Student: What is the target, and where does the binder sit?

Tutor: It is the eukaryotic small ribosomal subunit protein cS23. The binder, a nanobody, is modelled against a mostly helical surface with adjoining loops. All structures and outcomes here are model-based predictions, untested by experiment.

Student: These are the sequences, numbered sequentially rather than by an antibody scheme.

Target: MQKFVWKVVCLENKIAICLDQQLADKTSPVTEYFFWPQSDAWDELNKLLESKPWITLSNRIFVLNILTDLINYWDEKKSFDQSDWPLLKEKFPDVVFIYIK

Starting binder: QVQLQESGGGLVQAGGSLRLSCAASGITISNNRVAWYRQTPGKQRERIAIISKSGNTDYVDSVKGRFTISRDDAKNTMYLQMNSLIPEDTAVYYCNLFGYYGGIASSFWGRGTQVTVSS

Folding the sequences together gives this model.
Amino acid sequence: MQKFVWKVVCLENKIAICLDQQLADKTSPVTEYFFWPQSDAWDELNKLLESKPWITLSNRIFVLNILTDLINYWDEKKSFDQSDWPLLKEKFPDVVFIYIK
Amino acid sequence: QVQLQESGGGLVQAGGSLRLSCAASGITISNNRVAWYRQTPGKQRERIAIISKSGNTDYVDSVKGRFTISRDDAKNTMYLQMNSLIPEDTAVYYCNLFGYYGGIASSFWGRGTQVTVSS
Repeated sequence: MQKFVWKVVCLENKIAICLDQQLADKTSPVTEYFFWPQSDAWDELNKLLESKPWITLSNRIFVLNILTDLINYWDEKKSFDQSDWPLLKEKFPDVVFIYIK
Repeated sequence: QVQLQESGGGLVQAGGSLRLSCAASGITISNNRVAWYRQTPGKQRERIAIISKSGNTDYVDSVKGRFTISRDDAKNTMYLQMNSLIPEDTAVYYCNLFGYYGGIASSFWGRGTQVTVSS
């Protein structure tokens, strides 16, 4: 069973998003980082994932729906600071959030 | 099947105003986020304005205070009111509808409308 993890770097007025594949003892990058909202990370990630024939359609839909919910939530909040972490973990348990000061 | 049609672009003098419209067919806009993007040659497409399904708006700094995004869910149409235009606003403007279609996350784009601001 393929297992994918979104990684999100939380920055002052943007987020950087990439997808990793989880292997038994480590993770392996599937994509590079894309920025939201200054670039269209969703469209870039959608195109990139579609181009990888080893990712099943059902897995692609699953991870993109998570990304869609995340982006919509970010667009409503406009920032993901450290005080948001407990709620973010609760709402997005399958997403790894990284904070840079 | 799903189509977004922009209109209202054209040539305008600096300091002038334009109102862009984007009519949707094959999908209703009421449950979706809508946005306006623009693109100049050689640059990436830039999201300049967004209005969420709840009506929350956001703008990039370069247009804040001058542009207003709105939606008319009854007409299935979104708008961009552009005031105090400057030559740097010259671009192709695209409307974008982003959300779920049949339970699948989807992004739909218009064909674009040219806005040219002369000095």

Which contacts do we start with?

Tutor: The binder's CDR3 lies against target Trp42, Ile61, Asn65, Thr68 and Asp69. Its CDR1, CDR2 and framework reach target Trp36, Asp75, Glu76 and Lys78.

Student: What does Y100H/I104R/A105M do in CDR3?

Tutor: It is disfavored by the calculation. Binder Tyr100 hydrogen-bonds to target Asp69 and the Asn65 backbone, Ile104 touches target Ile61, and Ala105 nestles against target Trp42, Asn65 and Thr68. The candidate has no reliable pose, so no single substitution can be blamed.

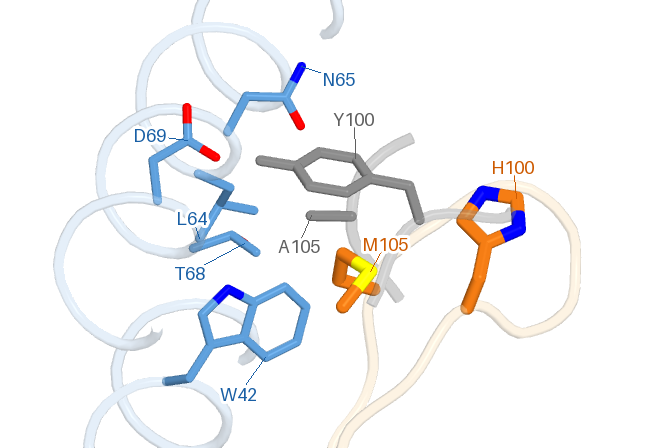
A105M and Y100H near target Trp42, Asn65, Thr68 and Asp69, with old side chains gray, new ones orange and target residues blue. The close-ups each come from a single predicted structure, whose polar contacts are dashed; the text counts only contacts that most of the models share.

Student: And D58W, in CDR2?

Tutor: Predicted affinity is essentially unchanged. Binder residue 58 trades target Lys78 for Pro37, while the binder's Arg33 and Arg47 lose their salt bridges to target Asp75. The new packing may offset that cost.

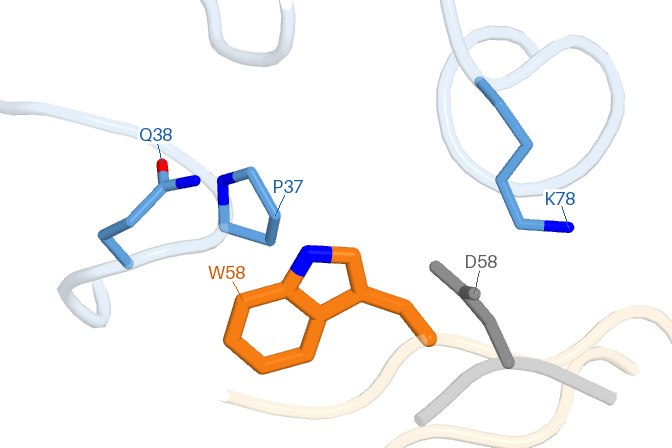
D58W beside target Pro37, Gln38 and Lys78.

Student: What about R33E/D58Q/F98Y?

Tutor: It is a predicted loss, with no trustworthy pose. Binder Arg33, in CDR1, pairs with target Asp75, so glutamate could repel it. But the substitutions also alter Asp58 beside target Lys78 and Phe98 against target Trp42 and Thr68, leaving the cause open.

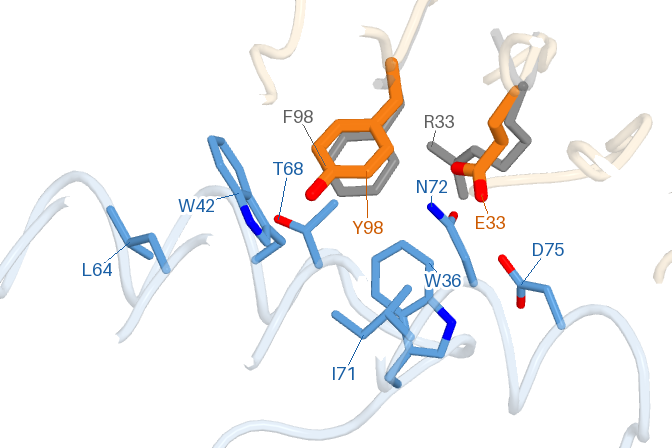
F98Y and R33E laid onto the earlier pose, near target Trp36, Trp42, Thr68 and Asp75.

Student: How does G103N in CDR3 fare?

Tutor: It comes out ahead in the prediction and becomes the working design. Both glycine and asparagine bond to target Asn65 through their backbone, so contacts don't explain the gain. Asparagine may reduce the loop's flexibility.

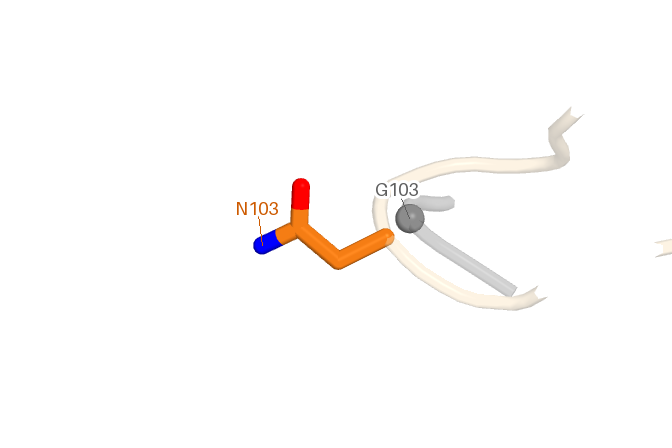
G103N, with no target residue close enough to draw.

Student: And A105T on that background?

Tutor: Predicted affinity falls. Threonine keeps alanine's backbone bond to target Asn65, adds hydrogen bonds to Asn65 and Thr68, and touches Trp42. Extra contacts need not help: perhaps a branched, polar side chain suits this spot less than a methyl group.

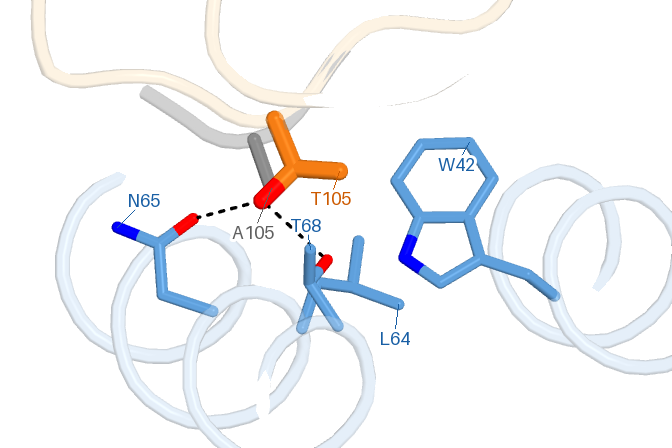
A105T among target Trp42, Leu64, Asn65 and Thr68.

Student: What happens with S52G/D58H/Y100F?

Tutor: The calculation strongly disfavors it, and no dependable pose emerges. The binder gives up the Ser52 hydroxyl that bonds to target Glu76, the Asp58 charge near target Lys78, and the Tyr100 hydroxyl, the likely partner of target Asp69. Any of these could matter.

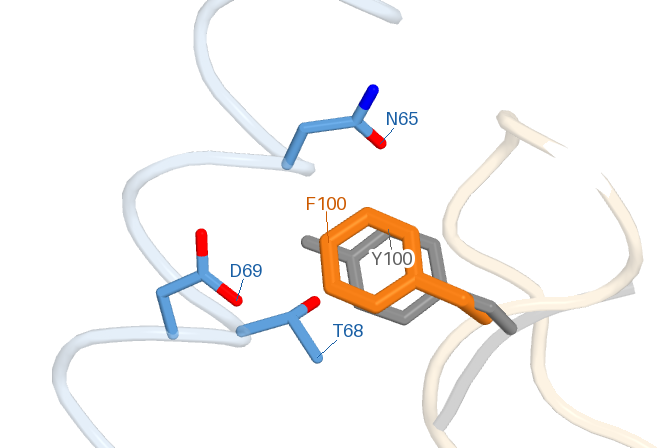
Y100F near target Asn65, Thr68 and Asp69.

Student: What about R33K?

Tutor: That is a predicted gain, and the working design now carries it alongside G103N. Lysine preserves the salt bridge to target Asp75 and adds a hydrogen bond to Asn72; its compact charged tip may fit better between them. Binder Gln44 also picks up a bond to target Ser39.

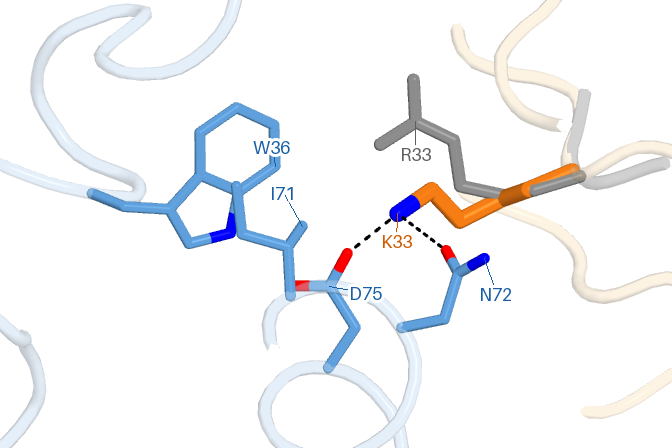
R33K with target Trp36, Ile71, Asn72 and Asp75.

Student: And S54T/N56K/S107D?

Tutor: Predicted affinity falls sharply, and the pose is uncertain. In the working design, Ser54 has no lasting contact, Asn56 bonds to target Glu76, and Ser107 rests on target Trp42. Aspartate might be unwelcome near target Asp40 and Asp43, though nothing isolates its effect.

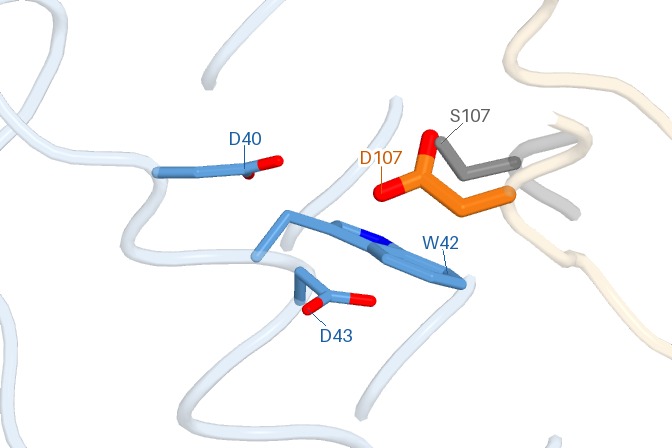
S107D laid onto the earlier pose, near target Asp40, Trp42 and Asp43.

Student: What does D58L do?

Tutor: It comes out far behind in the prediction, without a convincing pose. Binder Asp58 now forms a salt bridge with target Lys78, which leucine cannot make. That pairing may matter in this particular background.

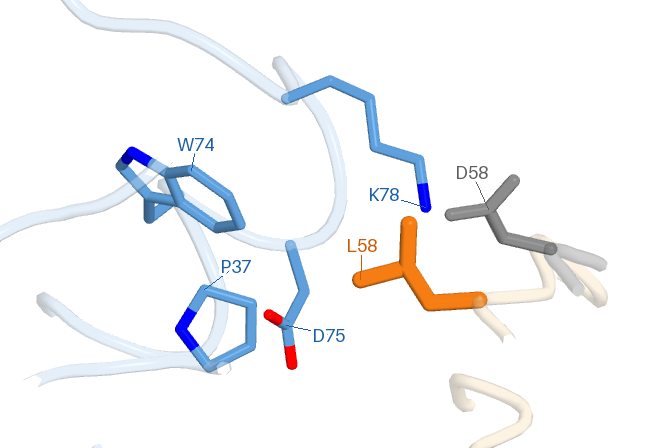
D58L near target Pro37, Trp74, Asp75 and Lys78.

Student: How about G99T, in CDR3?

Tutor: It brings a large predicted loss and no reliable placement. Binder Gly99 only grazes target Thr68, but a side chain may crowd it or distort the loop.

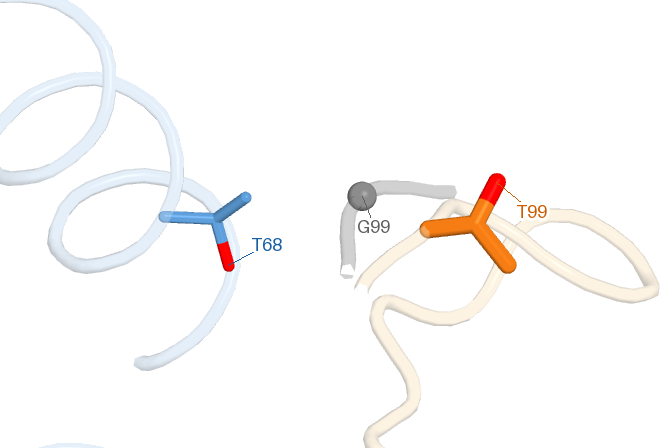
G99T beside target Thr68.

Student: And S54L/Y100S/S106N?

Tutor: It is heavily disfavored by the calculation, with the pose unresolved. The binder's Ser54 and Ser106 contribute little contact, whereas its Tyr100 ring covers target Asn65 and Thr68. Removing that ring is a plausible cause, but unproven.

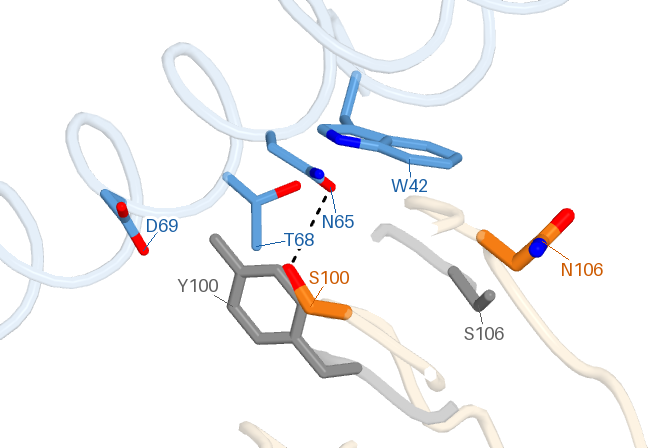
Y100S and S106N near target Trp42, Asn65, Thr68 and Asp69.

Student: What does Y100W give?

Tutor: It comes out behind in the prediction. Tryptophan still lies against target Asn65 and Thr68 and touches Asp69, but tyrosine's hydrogen bonds vanish, as do contacts with target Ser39, Asp75 and Lys78 elsewhere. An aromatic ring alone seems insufficient.

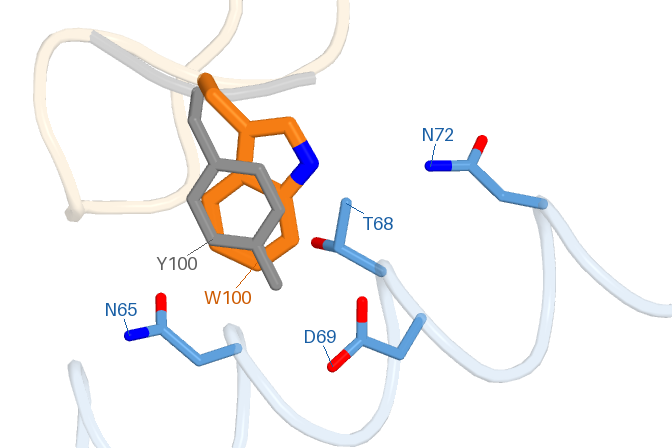
Y100W against target Asn65, Thr68, Asp69 and Asn72.

Student: What about G99N?

Tutor: Predicted affinity drops steeply, and no firm pose remains. With threonine faring similarly, the binder probably needs glycine's small size or backbone freedom beside target Thr68.

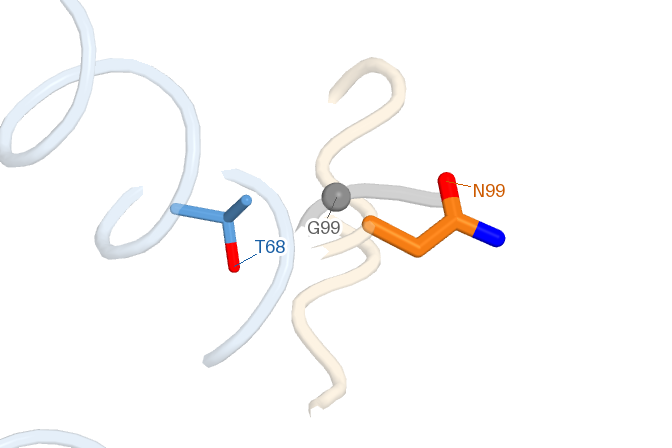
G99N laid onto the earlier pose, beside target Thr68.

Student: And D58P?

Tutor: That is a large predicted loss. Proline still touches target Lys78 but forfeits the salt bridge, and may strain the binder's backbone. New backbone bonds from binder Lys53 and Ser54 to target Glu76 apparently do not compensate.

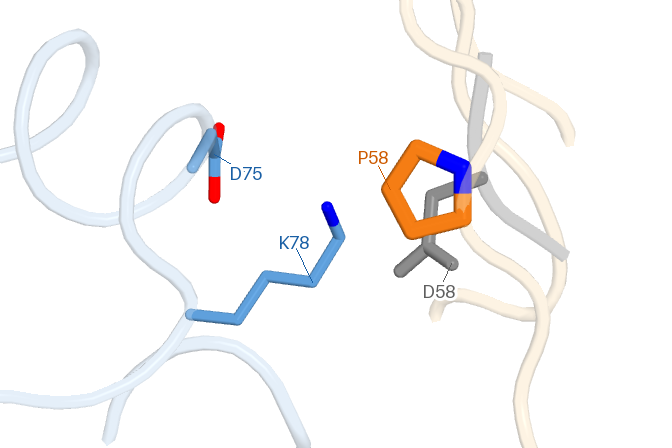
D58P near target Asp75 and Lys78.

Student: How does S106R in CDR3 do?

Tutor: It falls far behind in the prediction, with no credible pose. Binder Ser106 merely brushes target Trp42, so lost contacts explain little; arginine's bulk or charge may disturb the loop.

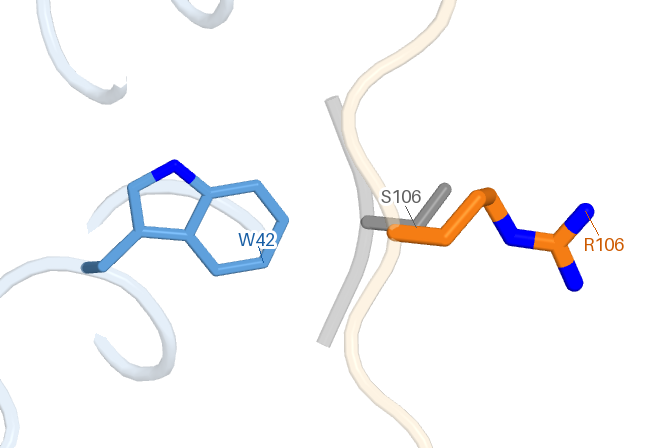
S106R near target Trp42.

Student: What about K53I/D58L/F98L?

Tutor: It is favored by the calculation and becomes the working design. Binder Ile53 meets target Asn72, where lysine had no stable contact. Leu58 swaps the salt bridge with target Lys78 for packing on Pro37. Leu98 keeps target Trp42 but gives up phenylalanine's contacts with Thr68, Ile71 and Asn72.

Elsewhere, binder Lys33 gains target Trp36 and binder Tyr37 bonds to target Asp40, while binder Arg47 leaves target Asp75 and binder Arg45 comes near the like-charged target Lys47. Since D58L alone is a large predicted loss, its effect appears to depend on its companions, perhaps through a shifted fit. No one substitution earns the credit.

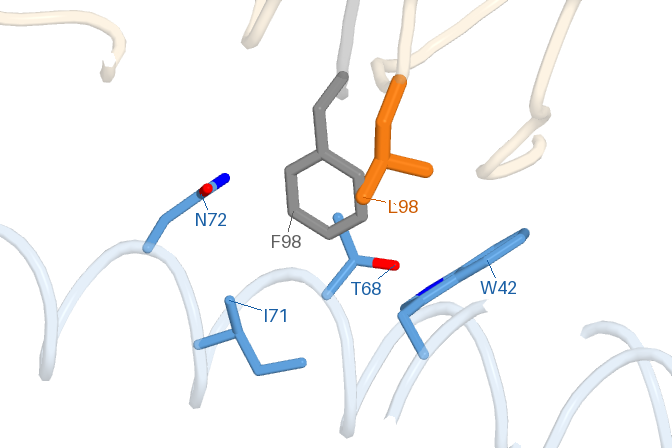
F98L near target Trp42, Thr68, Ile71 and Asn72.

Student: Which design is best overall?

Tutor: The one carrying R33K/K53I/D58L/F98L/G103N. It comes out far ahead of the start in the prediction, with a confidently modelled interface.

Its sequence is: QVQLQESGGGLVQAGGSLRLSCAASGITISNNKVAWYRQTPGKQRERIAIISISGNTLYVDSVKGRFTISRDDAKNTMYLQMNSLIPEDTAVYYCNLLGYYGNIASSFWGRGTQVTVSS

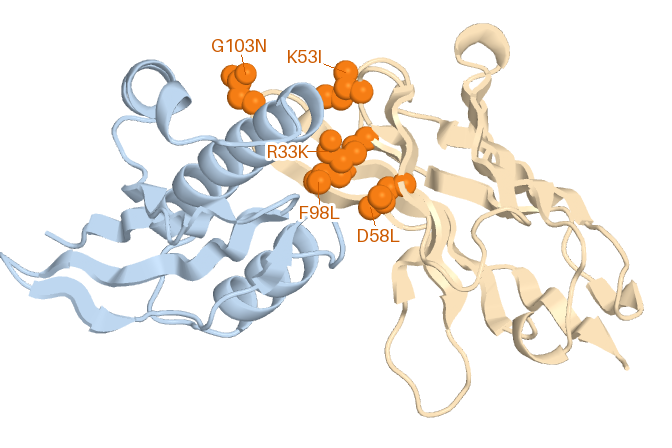
The final complex, with the target pale blue, the binder pale orange and side chains that differ from the start as orange spheres.

Student: So what does this target want from a binder?

Tutor: The predictions favor a CDR3 that covers target Trp42, Ile61, Asn65, Thr68 and Asp69. On the binder, that means tyrosine at 100 for packing and hydrogen bonds, glycine at 99, alanine at 105, and asparagine over glycine at 103. They also favor lysine at binder position 33, linking target Asn72 and Asp75, and retain a polar CDR2 contact with target Glu76.

Hydrophobic side chains at binder positions 53, 58 and 98, against target Asn72, Pro37 and Trp42, are favored as a set. The predictions argue against leucine or proline at 58 as lone changes, threonine or asparagine at 99, tryptophan at 100, threonine at 105 and arginine at 106.